The target is a bacterial cache domain-containing protein.

Target sequence: LLARVLEDQTTRTFEAGEMVLFSLSQTPLLQAGAADRDGTENAMRQVLTALTFARSVAVVDLEGQVLASTDPAASGIRIDTARLGPLPAARIQRIGPLFPGRGLESLSGDAAAASIPPGLAFIPLMYGFRDAAGTPLVLMALI

Starting minibinder: GKEEEKELQKIFTSLFFLFVKFFAALKENGGEPKNLLSPEEWKELKKLAKEVEEYIPEKYGERKAKRFKRLINRILKYE

Modelled complex:
Amino acid sequence: LLARVLEDQTTRTFEAGEMVLFSLSQTPLLQAGAADRDGTENAMRQVLTALTFARSVAVVDLEGQVLASTDPAASGIRIDTARLGPLPAARIQRIGPLFPGRGLESLSGDAAAASIPPGLAFIPLMYGFRDAAGTPLVLMALI
Amino acid sequence: GKEEEKELQKIFTSLFFLFVKFFAALKENGGEPKNLLSPEEWKELKKLAKEVEEYIPEKYGERKAKRFKRLINRILKYE
């Protein structure tokens, strides 16, 4: 019984997150490729008020550039997408594996998979989309 | 076309903020149902969801349409 309750809450969490990111991806802010970084980050902070499981929200391009993020440590950095794993194609959502670290900043530079305390980990809930110019981008909520 | 894309962007913007308001209100109430959206907001959510439901299978695929409909139905249980 307890395991079924926990499984149901996890499913609802991921489904809610997917649809919130999907709808955000279709707004003018994200369809403009997050060119208005401040406006995009403001919309992303509203996601955090709604999705209690999410610690941060970000949008990245396929080269690993973080175009916008609610986490100041991640905004504007470049992450190593090979370490993140396959990024979802447009209209595809993926739940990535558990990564050590507080957030995307642990995937930048020479930050290798060094010893990180077990309590510092995240799971990226990712949604791929194309902006109005056709550029493939990935929205993520870090859980 | 361009006009359809602009209209869909407006609809999704409104839906995004209604989803945010709903989930934020649900969080504030500890998951207890009570007046999470106003009657006008419930009506708007249903209207916008119906409009998008006509477009989602064609533009985003049947799998996305089923997930969208499932979320809307779960939210509406709190009305």
């Amino acid at each position: 019984l307890l395991a079924r309750v926990l499984e149901d809450q996890t499913t609802r969490t991921f489904e809610a997150g997917e649809m919130v990111l999907f709808s955000l991806s279709q707004t003018p802010l994200l369809q403009a490729g997050a060119a208005d970084r401040d406006g995009t980050e403001n919309a992303m902070r509203q996601v955090l008020t709604a999705l209690t499981f999410a610690r941060s929200v970000a949008v990245v391009d396929l080269e690993g550039q973080v175009l916008a993020s609610t986490d100041p440590a991640a905004s504007g950095i470049r992450i190593d997408t090979a370490r993140l794993g396959p990024l979802p194609a447009a209209r595809i959502q993926r739940i990535g594996p558990l990564f050590p670290g507080r957030g995307l900043e642990s995937l930048s530079g020479d930050a290798a998979a060094a010893s990180i305390p077990p309590g510092l980990a995240f799971i990226p809930l990712m949604y791929g989309f194309r902006d109005a110019a056709g550029t493939p981008l990935v929205l993520m909520a870090l859980i | 076309g361009k006009e359809e894309e602009k209209e869909l962007q407006k609809i999704f913007t409104s839906l995004f903020f209604l989803f945010v308001k709903f989930f934020a209100a649900l969080k504030e109430n500890g998951g207890e149902p009570k007046n999470l959206l106003s009657p006008e907001e419930w009506k708007e959510l249903k209207k916008l969801a119906k409009e998008v439901e006509e477009y989602i299978p064609e533009k985003y695929g049947e799998r996305k349409a089923k997930r969208f409909k499932r979320l809307i139905n779960r939210i509406l249980k709190y009305e």

Every structure and every effect on binding described here was computed, not measured.

## Candidate 1: T13S

T13, in the binder's first helix, only grazed the target's T27 and P28. Changing it to serine was predicted to improve binding. S13 brushed the same residues, so the contacts do not explain the gain. T13S was carried forward into the parent, the best design so far.

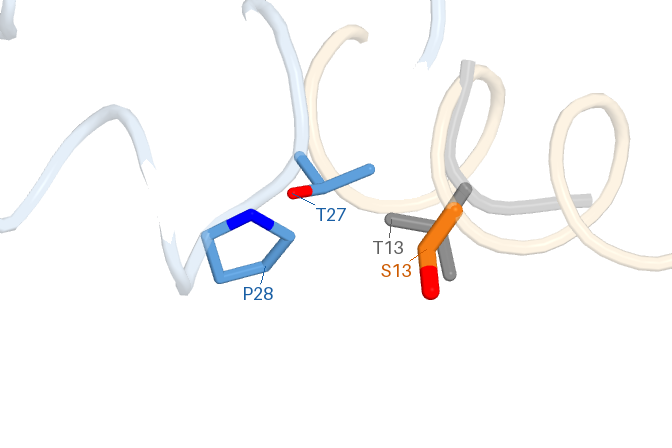
T13S beside target T27 and P28, with the old side chain in gray, the new one in orange and target residues in blue. Each close-up shows one of several predicted models, with close polar atoms joined by dashes; the text follows the consensus of the predictions, so the two can differ.

## Candidate 2: F19L, R67L, R74G

Binder F19 rested on the target's S23. In helix 3, R67 formed a salt bridge with target E18, and R74 formed one with E15 while lying near the like-charged R12.

The predicted effect was negative, and the parent stayed. L67 lay against target E15, E18 and M19, but L19 and G74 made only glancing contacts, and binder F23 lost target A16 and V20. Giving up salt bridges and aromatic packing together may have outweighed the new contacts.

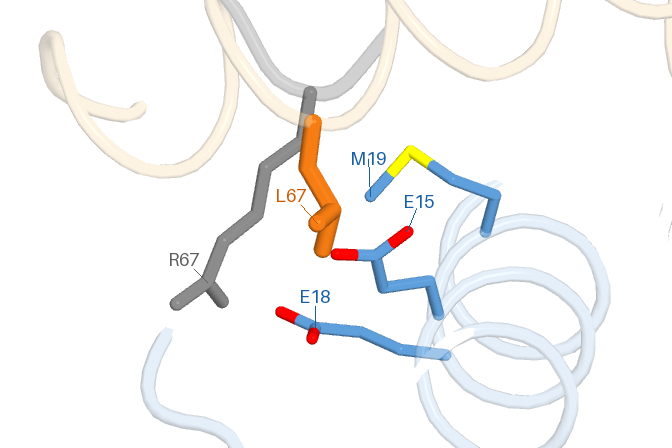
R67L with target E15, E18 and M19.

## Candidate 3: F16W, A24N, R70Y

Binder F16 sat in a largely hydrophobic patch formed by target V20, S23, L24, A43 and V47. The binder's A24 touched target T49, and its R70 paired with E15.

This set was predicted to weaken binding greatly and was dropped. No reliable bound structure emerged. Tryptophan may be too bulky for the patch, though either other mutation could be responsible.

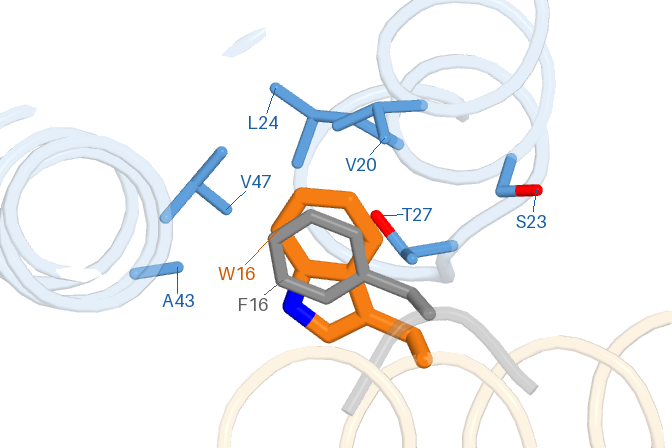
F16W with target V20, S23, L24, T27, A43 and V47.

## Candidate 4: F12Y, R67K, R70N

The ring of binder F12 lay against target F22, S23 and Q26, while R67 and R70 bridged to the target's E18 and E15.

Predicted binding fell sharply, leaving the parent in place. The complex could not be modelled with confidence. An extra hydroxyl in a snug site and the loss of a positive charge are both plausible causes.

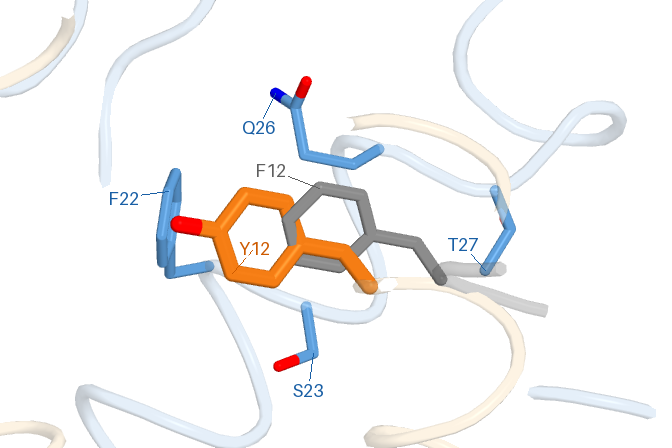
F12Y with target F22, S23, Q26 and T27.

## Candidate 5: Y60M

Y60, in the binder's second helix, leaned on target F22 and Q26 and hydrogen-bonded to Q26. Methionine here was predicted to be strongly deleterious and was not kept. With no dependable model of the complex, the cause is uncertain, but a long, flexible side chain may fit this spot poorly.

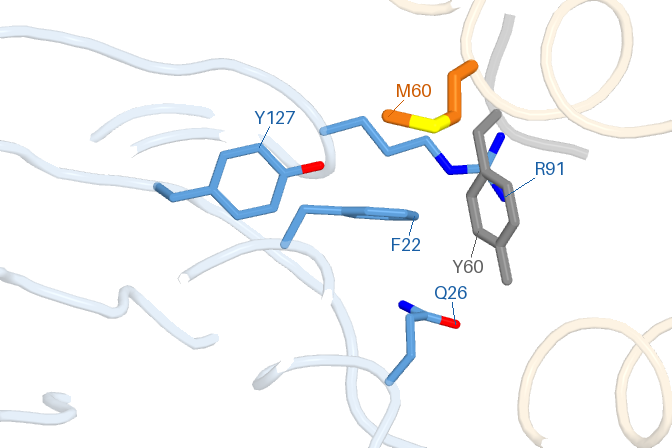
Y60M with target F22, Q26, R91 and Y127.

## Candidate 6: F12L, F19T, F23Y

These phenylalanines line one face of binder helix 1. F12 met the target's F22, S23 and Q26, F19 met its S23, and F23 met its A16, V20 and A50.

The predicted effect was strongly negative, and the candidate was discarded. Its placement on the target was uncertain. The mutations made a greasy face smaller and more polar, which probably suited the target's helices less well.

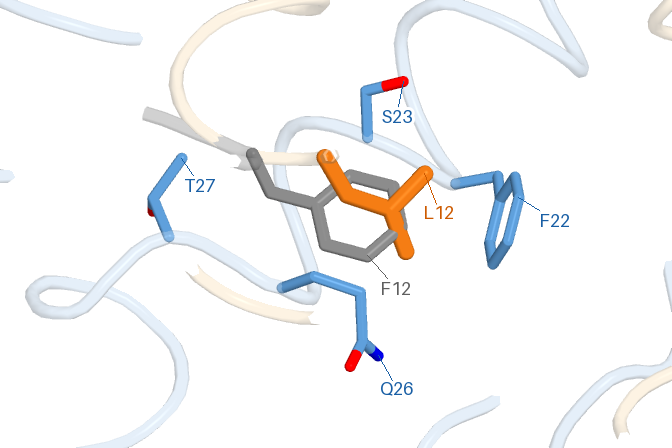
F12L with target F22, S23, Q26 and T27.

## Candidate 7: Y60V

Binder Y60, with its packing on target F22 and its hydrogen bond to Q26, was now shortened to valine. This was predicted to be roughly neutral, so the parent remained.

V60 kept F22 but lost Q26. Nearby, the binder's K59 reached target F22, K64 packed against E18, and E58 made a backbone hydrogen bond to R91. These gains may have offset the loss. Since valine was tolerated, the missing hydrogen bond alone cannot explain the methionine result.

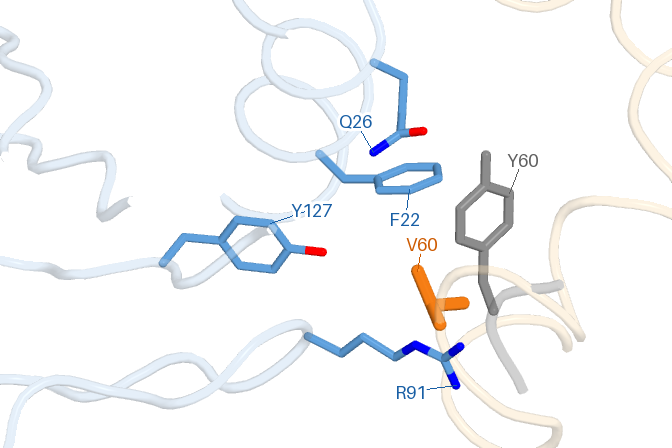
Y60V with target F22, Q26, R91 and Y127.

## Candidate 8: Q9L, I56M, R70K

Binder Q9 lay against target P28 and Q31, I56 just brushed target F22, and R70 paired with E15.

Together the mutations were predicted to impair binding severely, and none was retained. There was no trustworthy binding mode to inspect. Leucine may suit the partly polar surroundings of position 9 poorly, but its share of the effect is unknown.

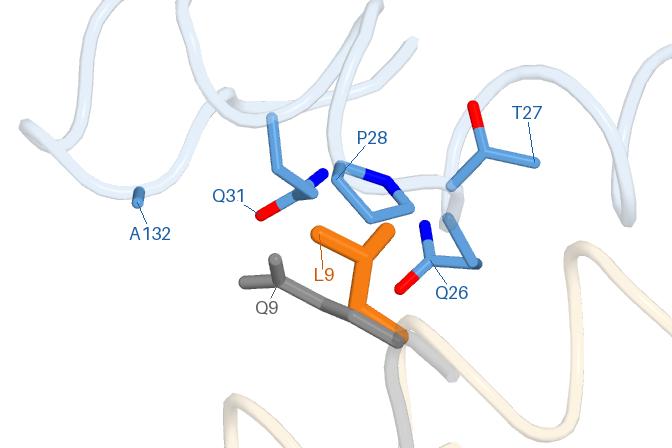
Q9L, laid onto the parent's pose, with target Q26, T27, P28, Q31 and A132.

## Candidate 9: Q9A, F12M, A24M

Along binder helix 1, Q9 touched target P28 and Q31, F12 touched F22, S23 and Q26, and A24 touched T49.

The combination was predicted to be highly deleterious and was set aside. It did not dock convincingly. Less packing at positions 9 and 12, or crowding at 24, could account for that.

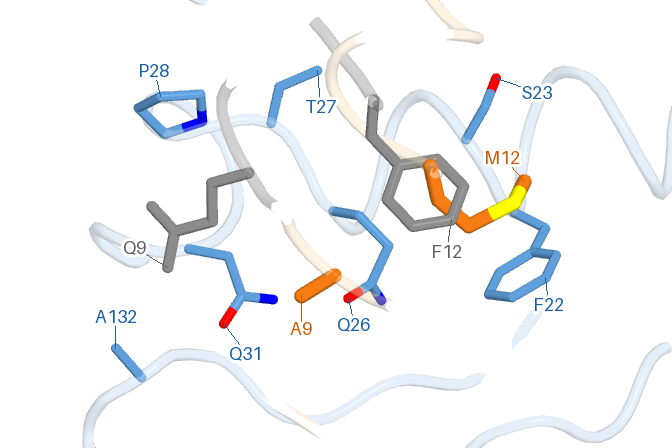
F12M and Q9A with target F22, S23, Q26, T27, P28, Q31 and A132.

## Candidate 10: Q9N, K59R, L71A

Binder Q9 contacted target P28 and Q31, K59 made a backbone hydrogen bond to target R91, and L71 covered target A16 and M19.

A large loss of binding was predicted, so the parent stood. The bound arrangement was unresolved. Alanine at 71 would leave a hydrophobic patch less covered, though the other mutations may also have mattered.

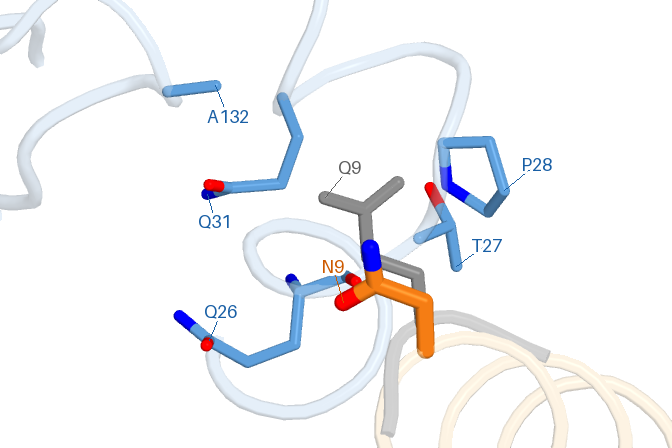
Q9N with target Q26, T27, P28, Q31 and A132.

## Candidate 11: R70N

Here the only change was to binder R70, the salt-bridge partner of target E15. It was predicted to weaken binding and was rejected. N70 made no lasting contact with the target, probably because it is short and uncharged. The drop was smaller than in candidate 4, suggesting that the other mutations there added to the damage.

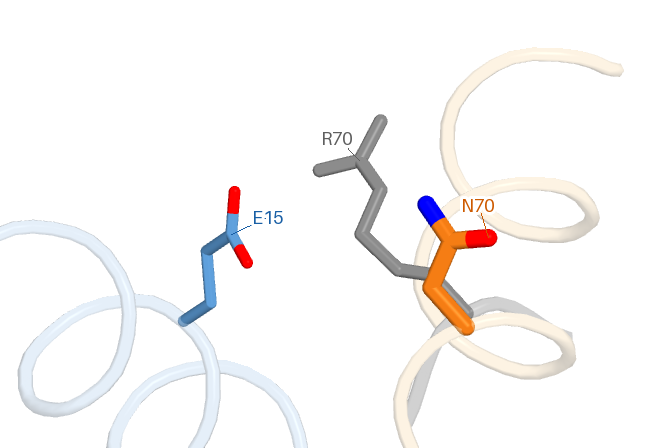
R70N with target E15.

## Candidate 12: F12Q

Glutamine replaced the binder ring that rested on target F22, S23 and Q26. The predicted effect was strongly negative, and F12 stayed. No credible complex was obtained. Every candidate that altered F12 fared similarly, and this single mutation suggests the site depends on a flat, nonpolar ring.

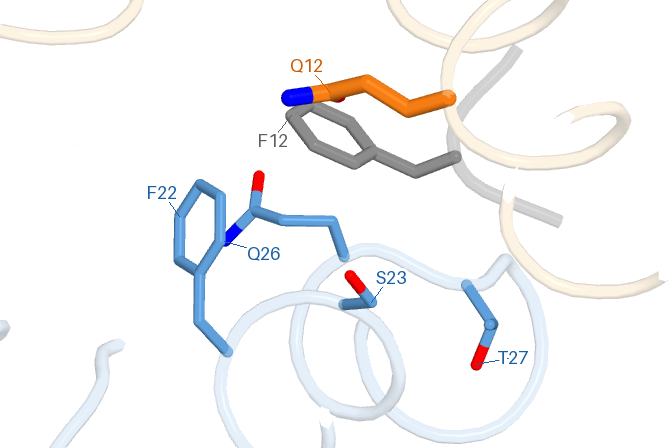
F12Q with target F22, S23, Q26 and T27.

## Candidate 13: K64M

K64, in binder helix 3, lay against the target's F22 and Y127 and formed a salt bridge with E18. Methionine was predicted to strengthen binding greatly, and this candidate became the parent.

M64 kept both aromatic neighbors and added target M19, while binder R63 took over the bridge to E18. Methionine has roughly lysine's reach without its charge, so it likely suited this hydrophobic cluster better.

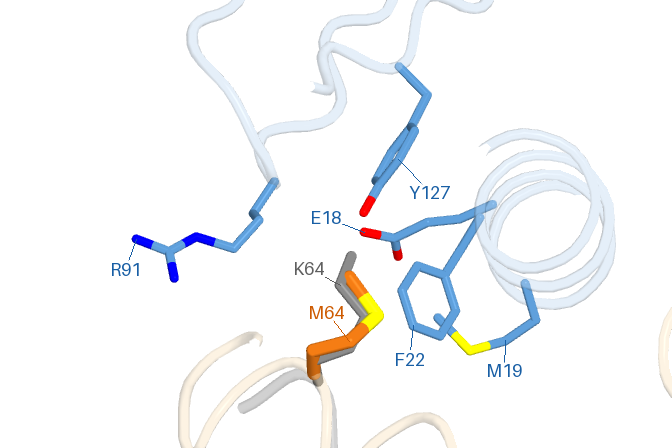
K64M with target E18, M19, F22, R91 and Y127.

## Candidate 14: A24K, K59E, A65L

Binder A24 sat against target T49, K59 had its backbone hydrogen bond to target R91, and A65 had no consistent target contact.

The trio was predicted to impair binding and was not adopted. K24 only skimmed target T49 and A50, E59 kept the backbone bond, and L65 stayed off the target. Binder Q9, F16 and Y60 lost packing against P28, A43 and Q26, respectively, which suggests a subtle shift of the whole binder.

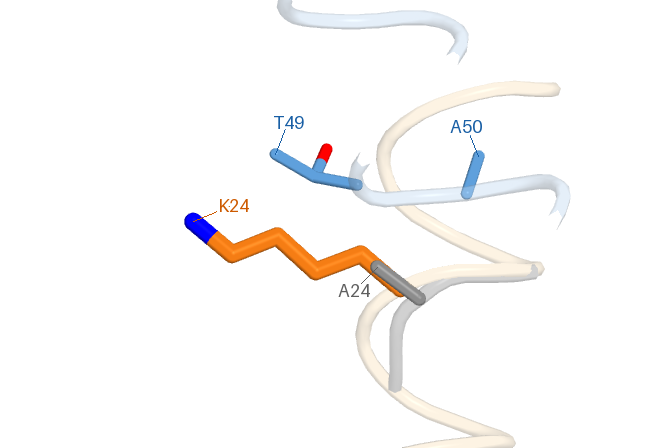
A24K with target T49 and A50.

## Candidate 15: Y60V

Valine was tried again, now alongside M64. In this parent, binder Y60 packed against target F22, Q26 and R91 and hydrogen-bonded to Q26.

This time the mutation was predicted to be deleterious, and tyrosine stayed. V60 held F22 and made a backbone hydrogen bond to R91, but Q26 was lost, as was the bridge from binder R63 to target E18. The compensating contacts of candidate 7 did not reappear, which may explain why the same mutation fared differently in a different parent.

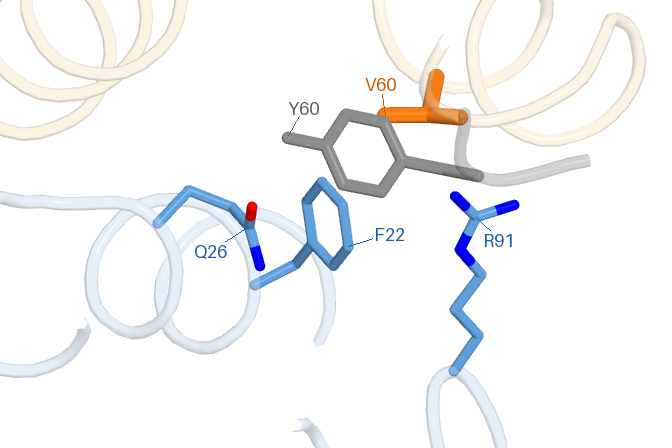
Y60V with target F22, Q26 and R91.

## Candidate 16: R67K

Binder R67 bridged to target E18 and lay against M19. Lysine was predicted to leave binding about the same, and the parent was unchanged. K67 preserved both interactions, suggesting that either long, positively charged side chain can serve here.

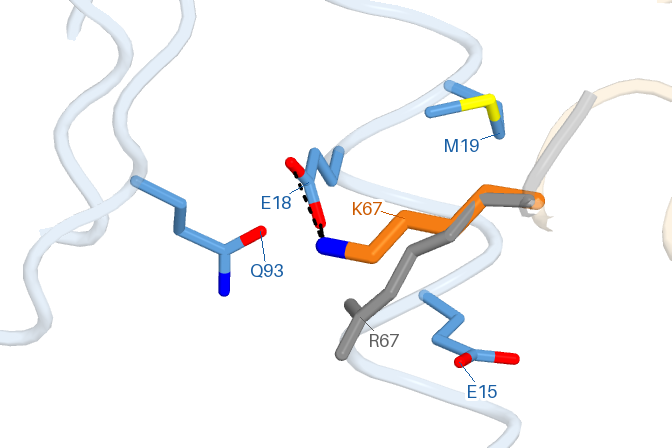
R67K with target E15, E18, M19 and Q93.

## Candidate 17: K34G, R67K, F68L

K34 sat in a binder loop with no regular target contact. R67 paired with target E18, and both it and F68 touched target M19.

The set was predicted to be beneficial, and all of it was carried forward. K67 kept the bridge and packed against target E15 and M19, L68 still met M19, and G34 stayed clear of the target. Binder F19 also gained target V20, while S13 lost T27. Because R67K alone was neutral, the gain probably involved K34G, F68L or the combination.

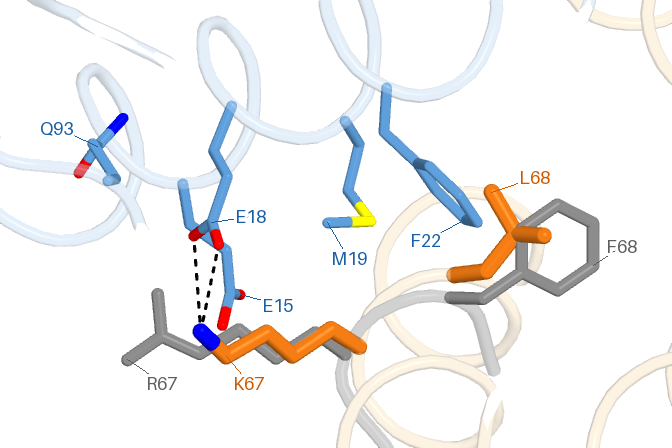
R67K and F68L with target E15, E18, M19, F22 and Q93.

## Candidate 18: F19R

Binder F19 now rested on target V20 and S23. Arginine was predicted to weaken binding drastically and was discarded. The variant could not be placed reliably on the target. It likely pushed a charge into a mostly nonpolar area with no acidic partner close by.

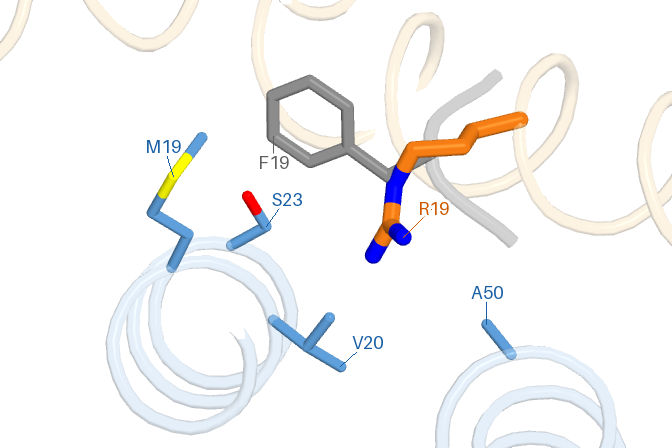
F19R with target M19, V20, S23 and A50.

## Candidate 19: S13A, F16L, I72V

Binder S13 lightly touched target T27 and P28, F16 filled the patch of V20, S23, L24, A43 and V47, and I72 made no persistent target contact.

The predicted effect was negative, so the parent was kept. A13 settled against target T27 and V72 stayed off the interface, while L16 no longer reached target V20 or A43. Leucine may underfill the patch, although it was not tested alone.

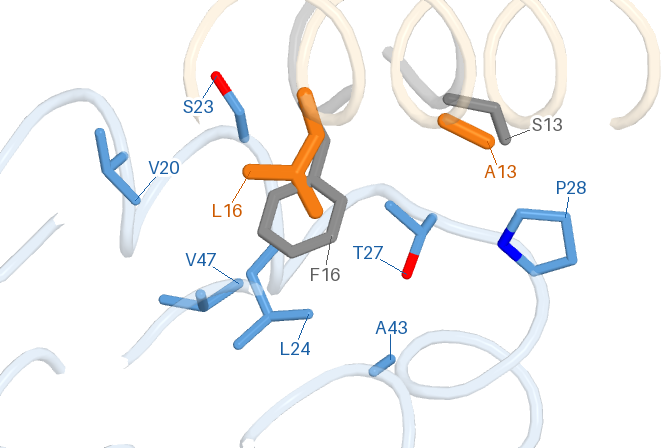
F16L and S13A with target V20, S23, L24, T27, P28, A43 and V47.

## The final design

Candidate 17 was the best overall, carrying T13S, K34G, K64M, R67K and F68L. It was predicted to bind far better than the starting design, with a confidently modelled interface.

Final sequence: GKEEEKELQKIFSSLFFLFVKFFAALKENGGEPGNLLSPEEWKELKKLAKEVEEYIPEKYGERMAKKLKRLINRILKYE

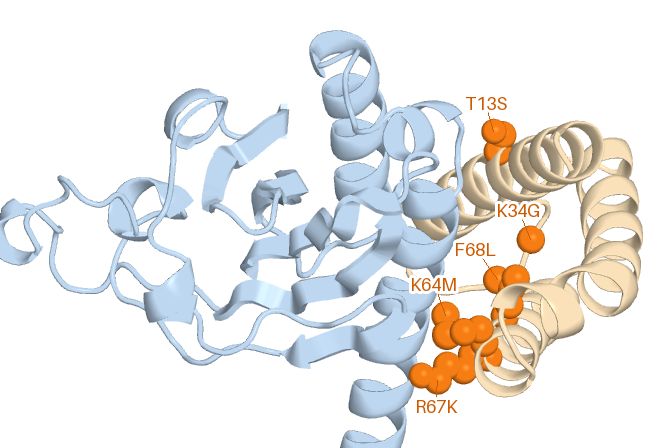
The final complex, with the target in pale blue, the binder in pale orange and side chains that differ from the start as orange spheres.

## What this target wants

The predictions favor a phenylalanine-rich face on binder helix 1: F12 against target F22, S23 and Q26, F16 in the patch around L24 and V47, F19 on V20 and S23, and F23 on A16, V20 and A50. The evidence is clearest at 12 and 19, where single polar or charged replacements were very costly. Binder Q9 and A24 flank this face, and no candidate that changed them helped, though neither was mutated alone.

Around target M19, F22 and Y127, the predictions favor hydrophobic side chains, above all methionine at binder position 64, with leucines at 68 and 71 also covering M19. Tyrosine was preferred at 60, where it both packs and hydrogen-bonds to target Q26. The target's acidic E18 and E15 call for positive partners: lysine or arginine at binder position 67, and arginine at 70.

The predictions argue against polar or charged groups at binder positions 12 and 19, methionine at 60, lysine at 64 and loss of the charge at 70. Resizing F16 also looks risky.